The target is an ABM domain-containing protein from Actinomycetes, or possibly one domain of it: MFALVVKFHLIDANKAEAFDRLVAETVQAIRDHEPGTLVYATHAVEGEPLSRVFYEVYRDRAAFDEHERQPHTRRFLDRRGEFIESFRVEFLAPAAAKGLSA

The starting binder is a nanobody (VHH): QVQLQESGGGLVQPGGSLRLSCAASGFTLPVAVESWVRQAPGEGREWVSVINPGSGTTYYVDSVKGRFTIARDNVKNTLYLLMDSLKSDDTAVYYCAKLLAVSYGEFKRYWGQGTQVTVSS

This is the structural model for those sequences.
């Protein structure tokens, strides 16, 4: 498995709302077109209205590369600069899990 | 410390052209996204154009499509905005904005000081 977590800090409330709309469209396209994306979960952060946390799990590196090539992913990556003040990515090594089943 | 500096603004008549430049000083950092942002008096910031430096893919707000072109010179590490067919509604301060890598896995937004573009008859 290939996994990562991203924390986004958004510019302001209006930009956060627009970001969420773009993300909703992107997640729907992921559901429709990415069988190799095992988890793509977006989260608001309690007490941090301008923060979002994404948890992403791919079958392998090739599945991640396929996700990165998708038109909906490229649109998100090209537009994210409009919404984001900063972000940090943590790449994850698999350990123990419930709910992740190949 | 990375600093962004815009140049090329000025006063032009409607229908005129300008080329804005944004130069970065300091160490070269990996770039996630580059953009031009404008702010007219009494208004919020508007993202005019965005470029992904890796793919070269661009985005434009509808009001400038066909008139403005974002471009990048990778050798000079300079971002450009070519503005043609300027209108009074394009009057604003134009900022260069970039998401830059500040450490492994971490990206932050940097802003230039802005350059004034004034379109008046």
């Amino acid at each position: 498995m290939f996994a990562l977590v991203v924390k986004f800090h958004l510019i302001d409330a209006n930009k956060a709302e627009a970001f969420d709309r773009l993300v909703a469209e992107t997640v729907q396209a992921i559901r429709d077109h990415e069988p190799g994306t095992l988890v793509y979960a977006t989260h608001a952060v309690e007490g941090e209205p301008l923060s979002r946390v994404f948890y992403e799990v791919y079958r392998d590196r090739a599945a991640f590369d396929e996700h990165e090539r998708q038109p909906h992913t490229r649109r998100f990556l090209d537009r994210r600069g409009e919404f984001i003040e900063s972000f940090r990515v943590e790449f994850l090594a698999p350990a123990a899990a419930k709910g992740l089943s190949a | 410390q990375v600093q962004l500096q815009e140049s090329g603004g000025g006063l032009v008549q409607p229908g005129g052209s300008l080329r804005l430049s944004c130069a970065a000083s300091g160490f070269t950092l990996p770039v996630a996204v580059e953009s031009w942002v404008r702010q007219a008096p009494g208004e919020g910031r508007e993202w005019v154009s965005v470029i992904n430096p890796g793919s070269g893919t661009t985005y434009y707000v509808d009001s400038v499509k066909g008139r403005f072109t974002i471009a990048r010179d990778n050798v000079k590490n300079t971002l450009y905005l070519l503005m043609d067919s300027l209108k009074s509604d394009d009057t604003a301060v134009y900022y260069c904005a970039k998401l830059l890598a500040v450490s492994y896995g971490e990206f932050k937004r940097y802003w230039g000081q802005g350059t004034q573009v004034t379109v008046s008859s």

Residues are numbered sequentially along each chain, not by an antibody scheme. All structures and effects on binding described here are computed, not measured.

The site on the target comprises a helix spanning Leu77 to Glu82, the strand that follows from Glu85 to Phe91, and nearby Ile11 and Lys15. The binder's CDR3 pairs with the strand through backbone hydrogen bonds from Gly105, Phe107 and Arg109. CDR1 and CDR2 face the helix, while framework Trp47 rests against target Ile11, Lys15 and Glu82. Each variant is made from, and compared with, the best design so far, called the working design.

The first variant combines Ala32Trp in CDR1 with Gly105Asp in CDR3. Ala32 grazes target Arg80, and Gly105 shares a backbone hydrogen bond with target Val89. Predicted binding is greatly reduced, and the model finds no reliable placement for the nanobody. The indole may be too bulky, or the carboxylate unwelcome beside the strand, but the two effects cannot be separated.

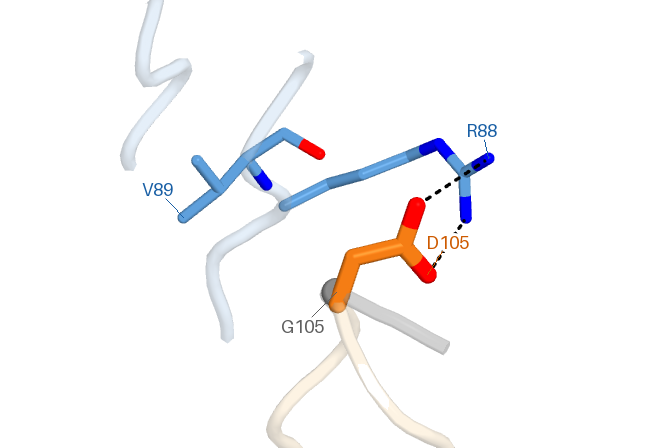
Gly105Asp beside target Arg88 and Val89, with the old side chain in gray, the new one in orange and target residues in blue. Throughout, dashed lines are the polar contacts of just the one model drawn; a bond that most other predictions lack is treated as absent in the text.

Glu106Val and Phe107Pro alter the middle of CDR3. Glu106 forms a salt bridge with target Arg88, while Phe107 lies against target Phe87 and hydrogen-bonds to its backbone. The variant is far inferior by the score, and its docking is uncertain. Valine cannot form the salt bridge, and proline lacks the amide hydrogen used in strand pairing, so either could be responsible.

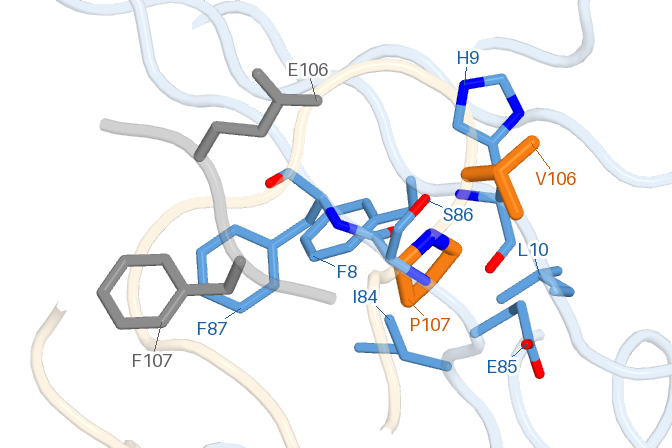
Phe107Pro and Glu106Val, with target residues including Glu85, Ser86 and Phe87.

Next, Asn52Lys in CDR2 accompanies Ser103Tyr in CDR3. Asn52 hydrogen-bonds to target Asp78, and Ser103 has only marginal contact with target Arg88. This variant is expected to be a much weaker binder. No dependable complex emerges, so crowding by either larger side chain remains a conjecture.

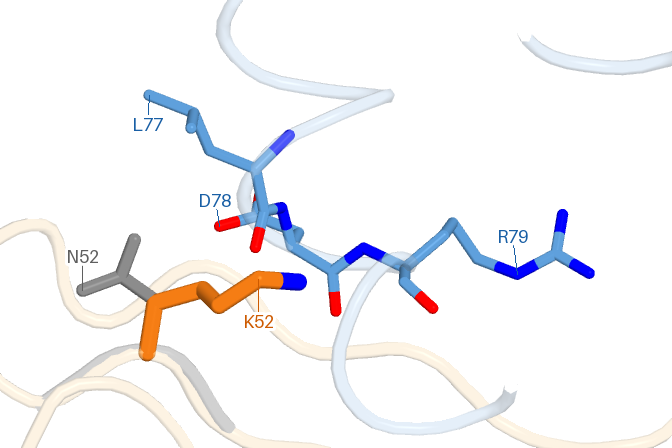
Asn52Lys with target Leu77, Asp78 and Arg79.

Gly105Lys adds a long, positive side chain where the CDR3 backbone pairs with target Val89. Predicted binding is essentially unchanged. The backbone bond survives, and the lysine forms a salt bridge with target Glu90 while approaching target Arg88. Attraction and repulsion plausibly cancel.

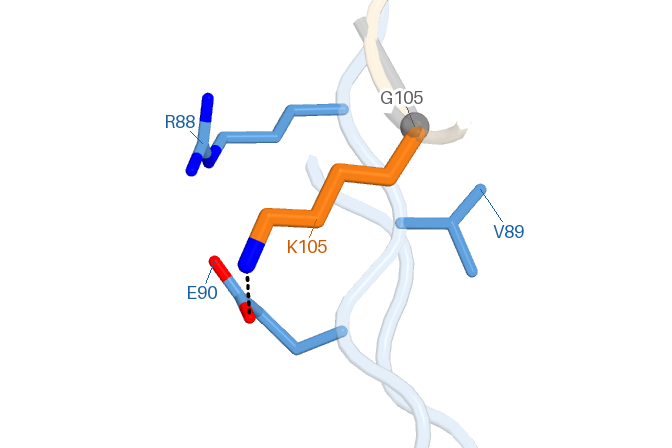
Gly105Lys with target Arg88, Val89 and Glu90.

Lys108Arg and Arg109Leu change the end of CDR3. Lys108 contacts target Ser86. Arg109 hydrogen-bonds to the target backbone at Gly81 and Ile84, and both pairs with and lies against Glu85. The variant is superior by the score and becomes the working design. Arg108 retains the Ser86 contact. Leu109 gives up the bonds to Gly81 and Ile84, but keeps those interactions with Glu85 and reaches target Ile11, while binder Leu99 gains contact with target Arg80. Added nonpolar packing may outweigh the lost bonds, although neither edit can be credited alone.

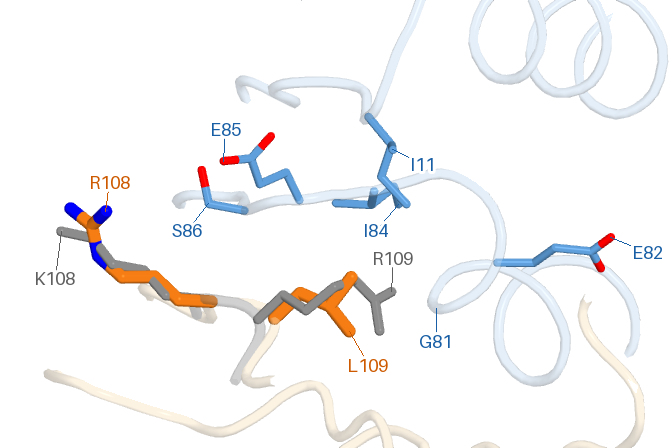
Arg109Leu and Lys108Arg among target Ile11, Gly81, Ile84, Glu85 and Ser86.

Phe107Ala removes the aromatic ring from the CDR3 residue that meets target Phe87. The score is about level. Alanine preserves both the backbone bond and the packing, though binder Leu99 loses its own contact with Phe87. The main chain appears to matter more here than the ring.

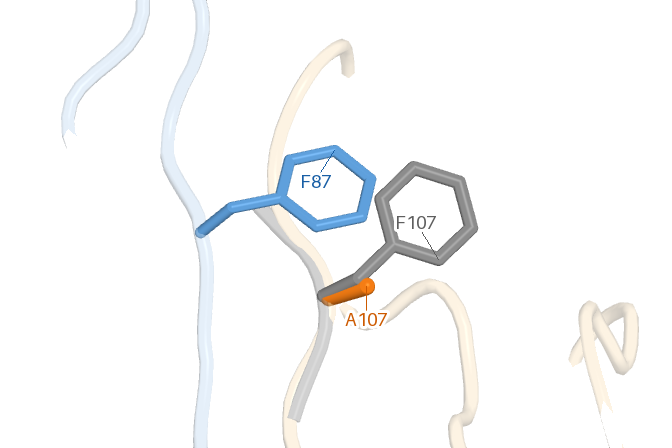
Phe107Ala opposite target Phe87.

In CDR2, Ser55Tyr enlarges a residue that only brushes target Arg74 and Asp78. The variant is expected to bind about as well as the working design. Tyrosine merely skims target Glu68 and Leu77, while binder Thr57 and Leu109 lose their contacts with target Asp78 and Ile11, respectively. The ring seems to find no pocket to fill.

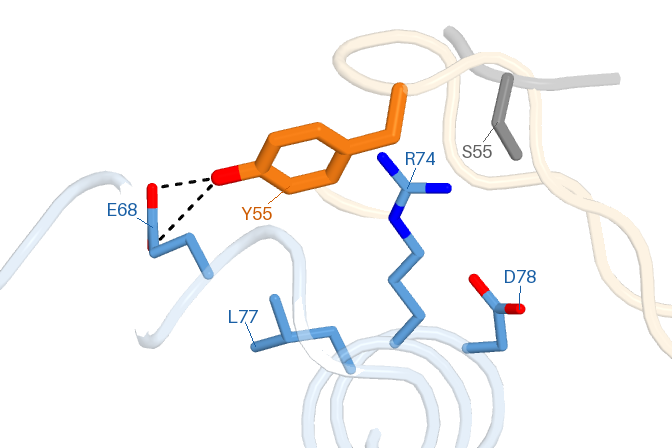
Ser55Tyr with target Glu68, Arg74, Leu77 and Asp78.

Glu106Asp and Phe107Asp replace the CDR3 residues that form the salt bridge to target Arg88 and pair with target Phe87. Predicted binding is sharply reduced, and the model cannot settle on a bound arrangement. A shorter acid at 106 might reach the arginine poorly, and a charge at 107 would probably be costly to bury against an aromatic ring.

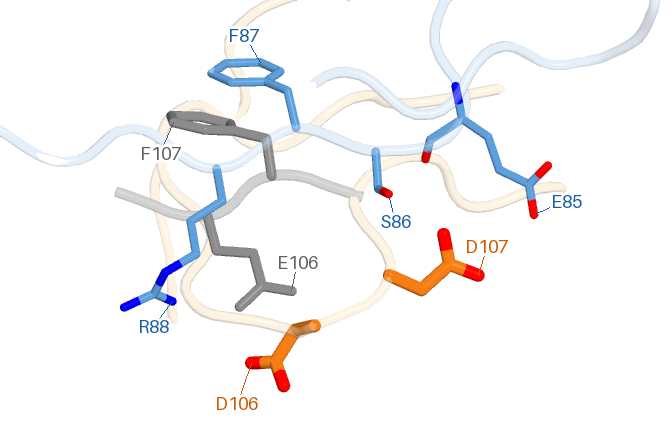
Phe107Asp and Glu106Asp with the target strand from Glu85 to Arg88.

Ala32Leu lengthens the CDR1 side chain that scarcely reaches target Arg80. The result is expected to be a stronger binder, and the edit is carried forward. Leu32 packs against both Arg80 and Phe87 of the target, probably filling nonpolar space that a methyl group leaves empty.

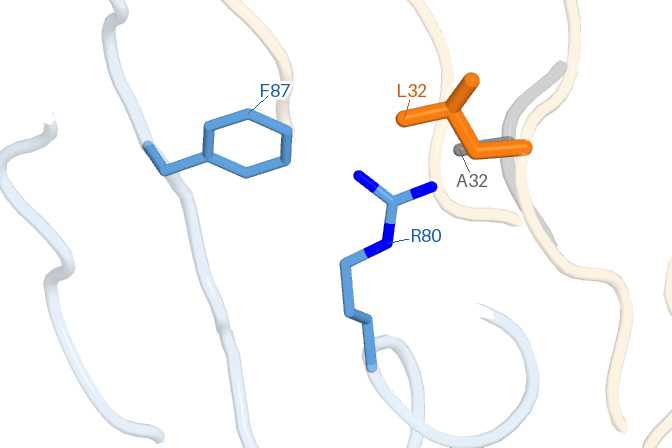
Ala32Leu with target Arg80 and Phe87.

Gly105Ile puts a branched, hydrophobic side chain on the backbone partner of target Val89. Predicted binding hardly moves, and glycine stays. Isoleucine keeps the hydrogen bond and adds packing against target Arg88 and Phe91. The contacts do not explain why this brings no gain.

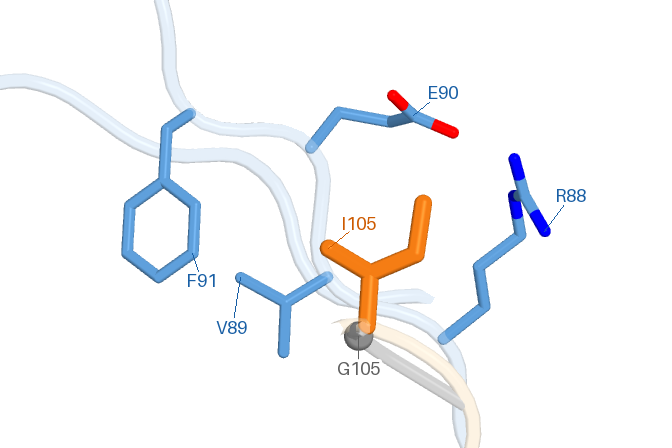
Gly105Ile with target Arg88, Val89, Glu90 and Phe91.

Tyr59Phe removes the hydroxyl from a CDR2 residue that leans on target Arg79. By the score, the variant is comparable to the working design. Phenylalanine makes only glancing contact with target Arg79 and Glu82, suggesting that neither the hydroxyl nor the closer packing contributes much.

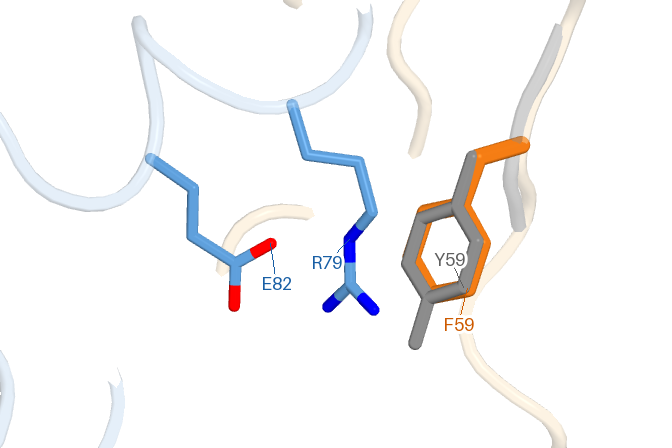
Tyr59Phe with target Arg79 and Glu82.

Thr57Asn in CDR2 is then combined with Phe107Ala. Thr57 rests on target Asp78, and Phe107 pairs with and packs against target Phe87. Predicted binding is improved, and both edits enter the working design. Asn57 adds a hydrogen bond to Asp78, as does binder Ser55, while Ala107 maintains the Phe87 interactions. Binder Tyr104 and Glu106 also gain packing against target Phe91 and Arg88, respectively. Since Phe107Ala alone is neutral in an earlier background, the bonding around Asp78 is the likelier explanation, though the edits may cooperate.

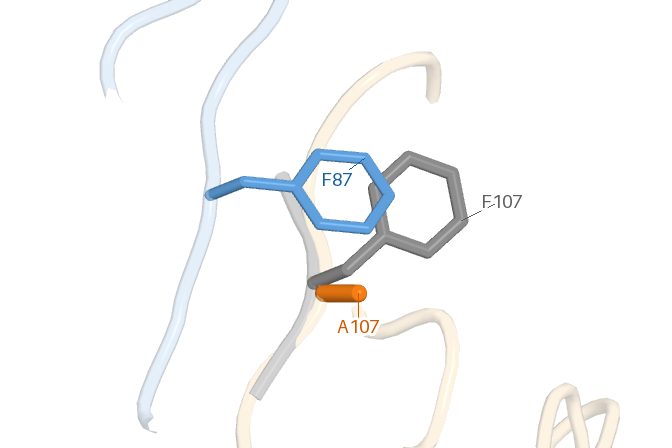
The Phe107Ala edit of this pair, beside target Phe87.

Pro30Leu changes a CDR1 residue with no lasting target contact, while Tyr104Pro removes a CDR3 ring that lies on target Phe91. Together they leave predicted binding about the same. Leu30 remains off the interface, and Pro104 trades the Phe91 contact for a hydrogen bond from its backbone to target Arg88, which may compensate.

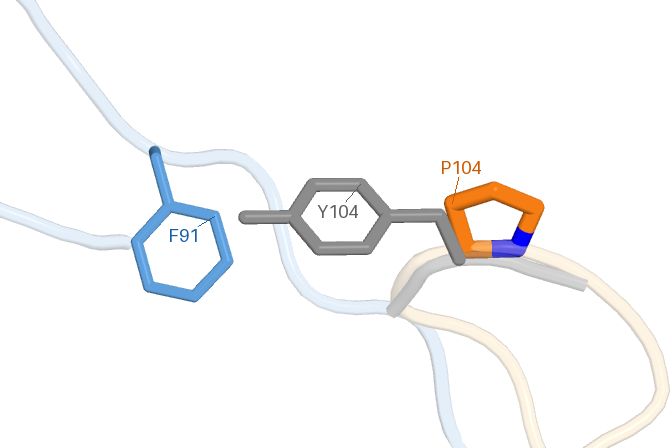
Tyr104Pro with target Phe91.

Val33Ala trims the CDR1 side chain that sits against Gly81 of the target helix. This variant proves superior by the score and is adopted. Alanine only just reaches Gly81, so added contact does not account for the result. One possibility is that a smaller residue lets the neighbouring surfaces fit more comfortably.

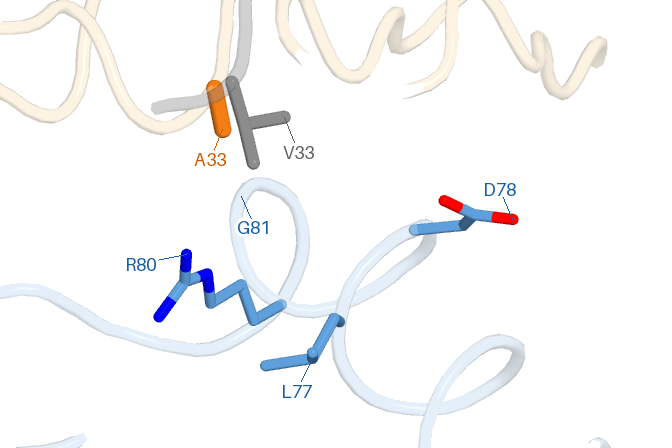
Val33Ala with target Leu77, Asp78, Arg80 and Gly81.

Asn52Lys now appears alone, replacing a residue that both hydrogen-bonds to and packs against target Asp78. A far weaker binder is expected. Lysine keeps the packing and forms a salt bridge with Asp78, and binder Val50 and Tyr59 gain contact with target Glu82, but the bond from binder Ser55 to Asp78 disappears. The long side chain probably disturbs a compact polar network that a charge pair cannot replace.

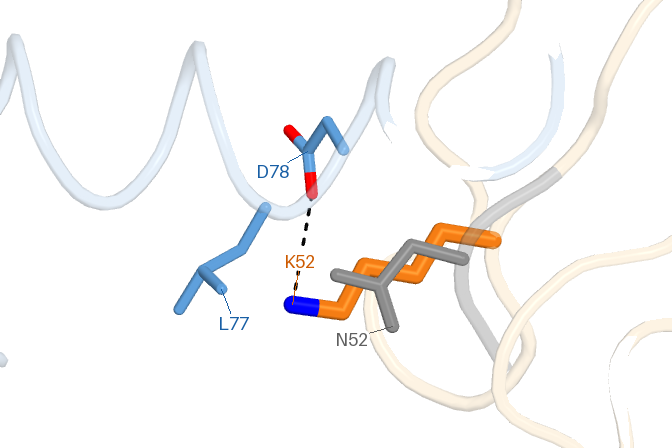
Asn52Lys with target Leu77 and Asp78.

Pro53Gly alters a CDR2 residue that makes no persistent contact with the target. The variant is inferior by the score and is set aside. Glycine likewise makes no steady contact, although binder Asn52 gains a hydrogen bond to the backbone of target Leu77. Proline may hold the loop in a useful shape, which would cost more to adopt with flexible glycine.

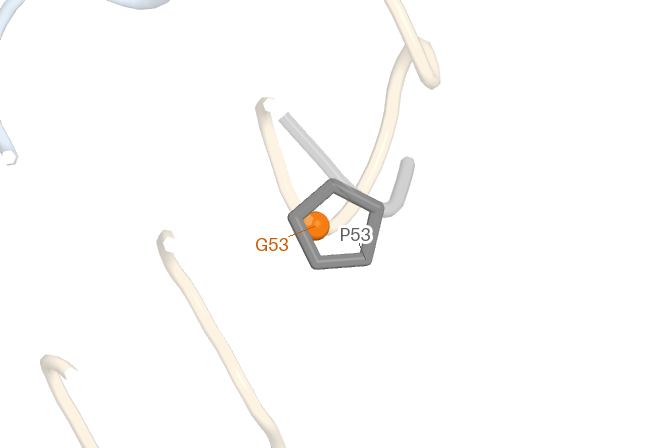
Pro53Gly in the binder, with no target residue near enough to be drawn.

The best design overall carries Ala32Leu, Val33Ala, Thr57Asn, Phe107Ala, Lys108Arg and Arg109Leu. It is far superior to the starting nanobody by the score, and its interface is modelled with confidence. Its sequence is: QVQLQESGGGLVQPGGSLRLSCAASGFTLPVLAESWVRQAPGEGREWVSVINPGSGNTYYVDSVKGRFTIARDNVKNTLYLLMDSLKSDDTAVYYCAKLLAVSYGEARLYWGQGTQVTVSS

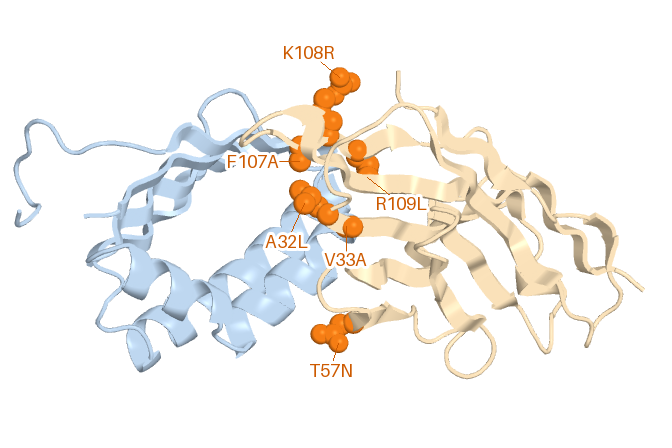
The final complex, with the target in pale blue, the binder in pale orange and side chains that differ from the start as orange spheres.

Against this target, the predictions favor a CDR3 whose backbone at 105, 107 and 109 pairs with target Val89, Phe87 and Glu85, supported by a salt bridge from Glu106 to target Arg88. Alanine suffices at 107, and position 105 accepts glycine, lysine or isoleucine. Leucine suits position 32, against target Arg80 and Phe87, and, together with Arg108, position 109 beside target Ile11. A small residue is preferred at 33. Around target Asp78, the favored arrangement uses short, neutral hydrogen-bonding side chains at 52, 55 and 57, with Pro53 retained. Framework Trp47 and a salt bridge from Arg45 to target Asp12 complete the modelled interface, though neither is tested by an edit.

The predictions disfavor lysine at 52 and glycine at 53. They also argue against proline or aspartate at 107 combined with replacement of Glu106, and against Trp32 combined with Asp105, although the fault within those pairs remains unassigned.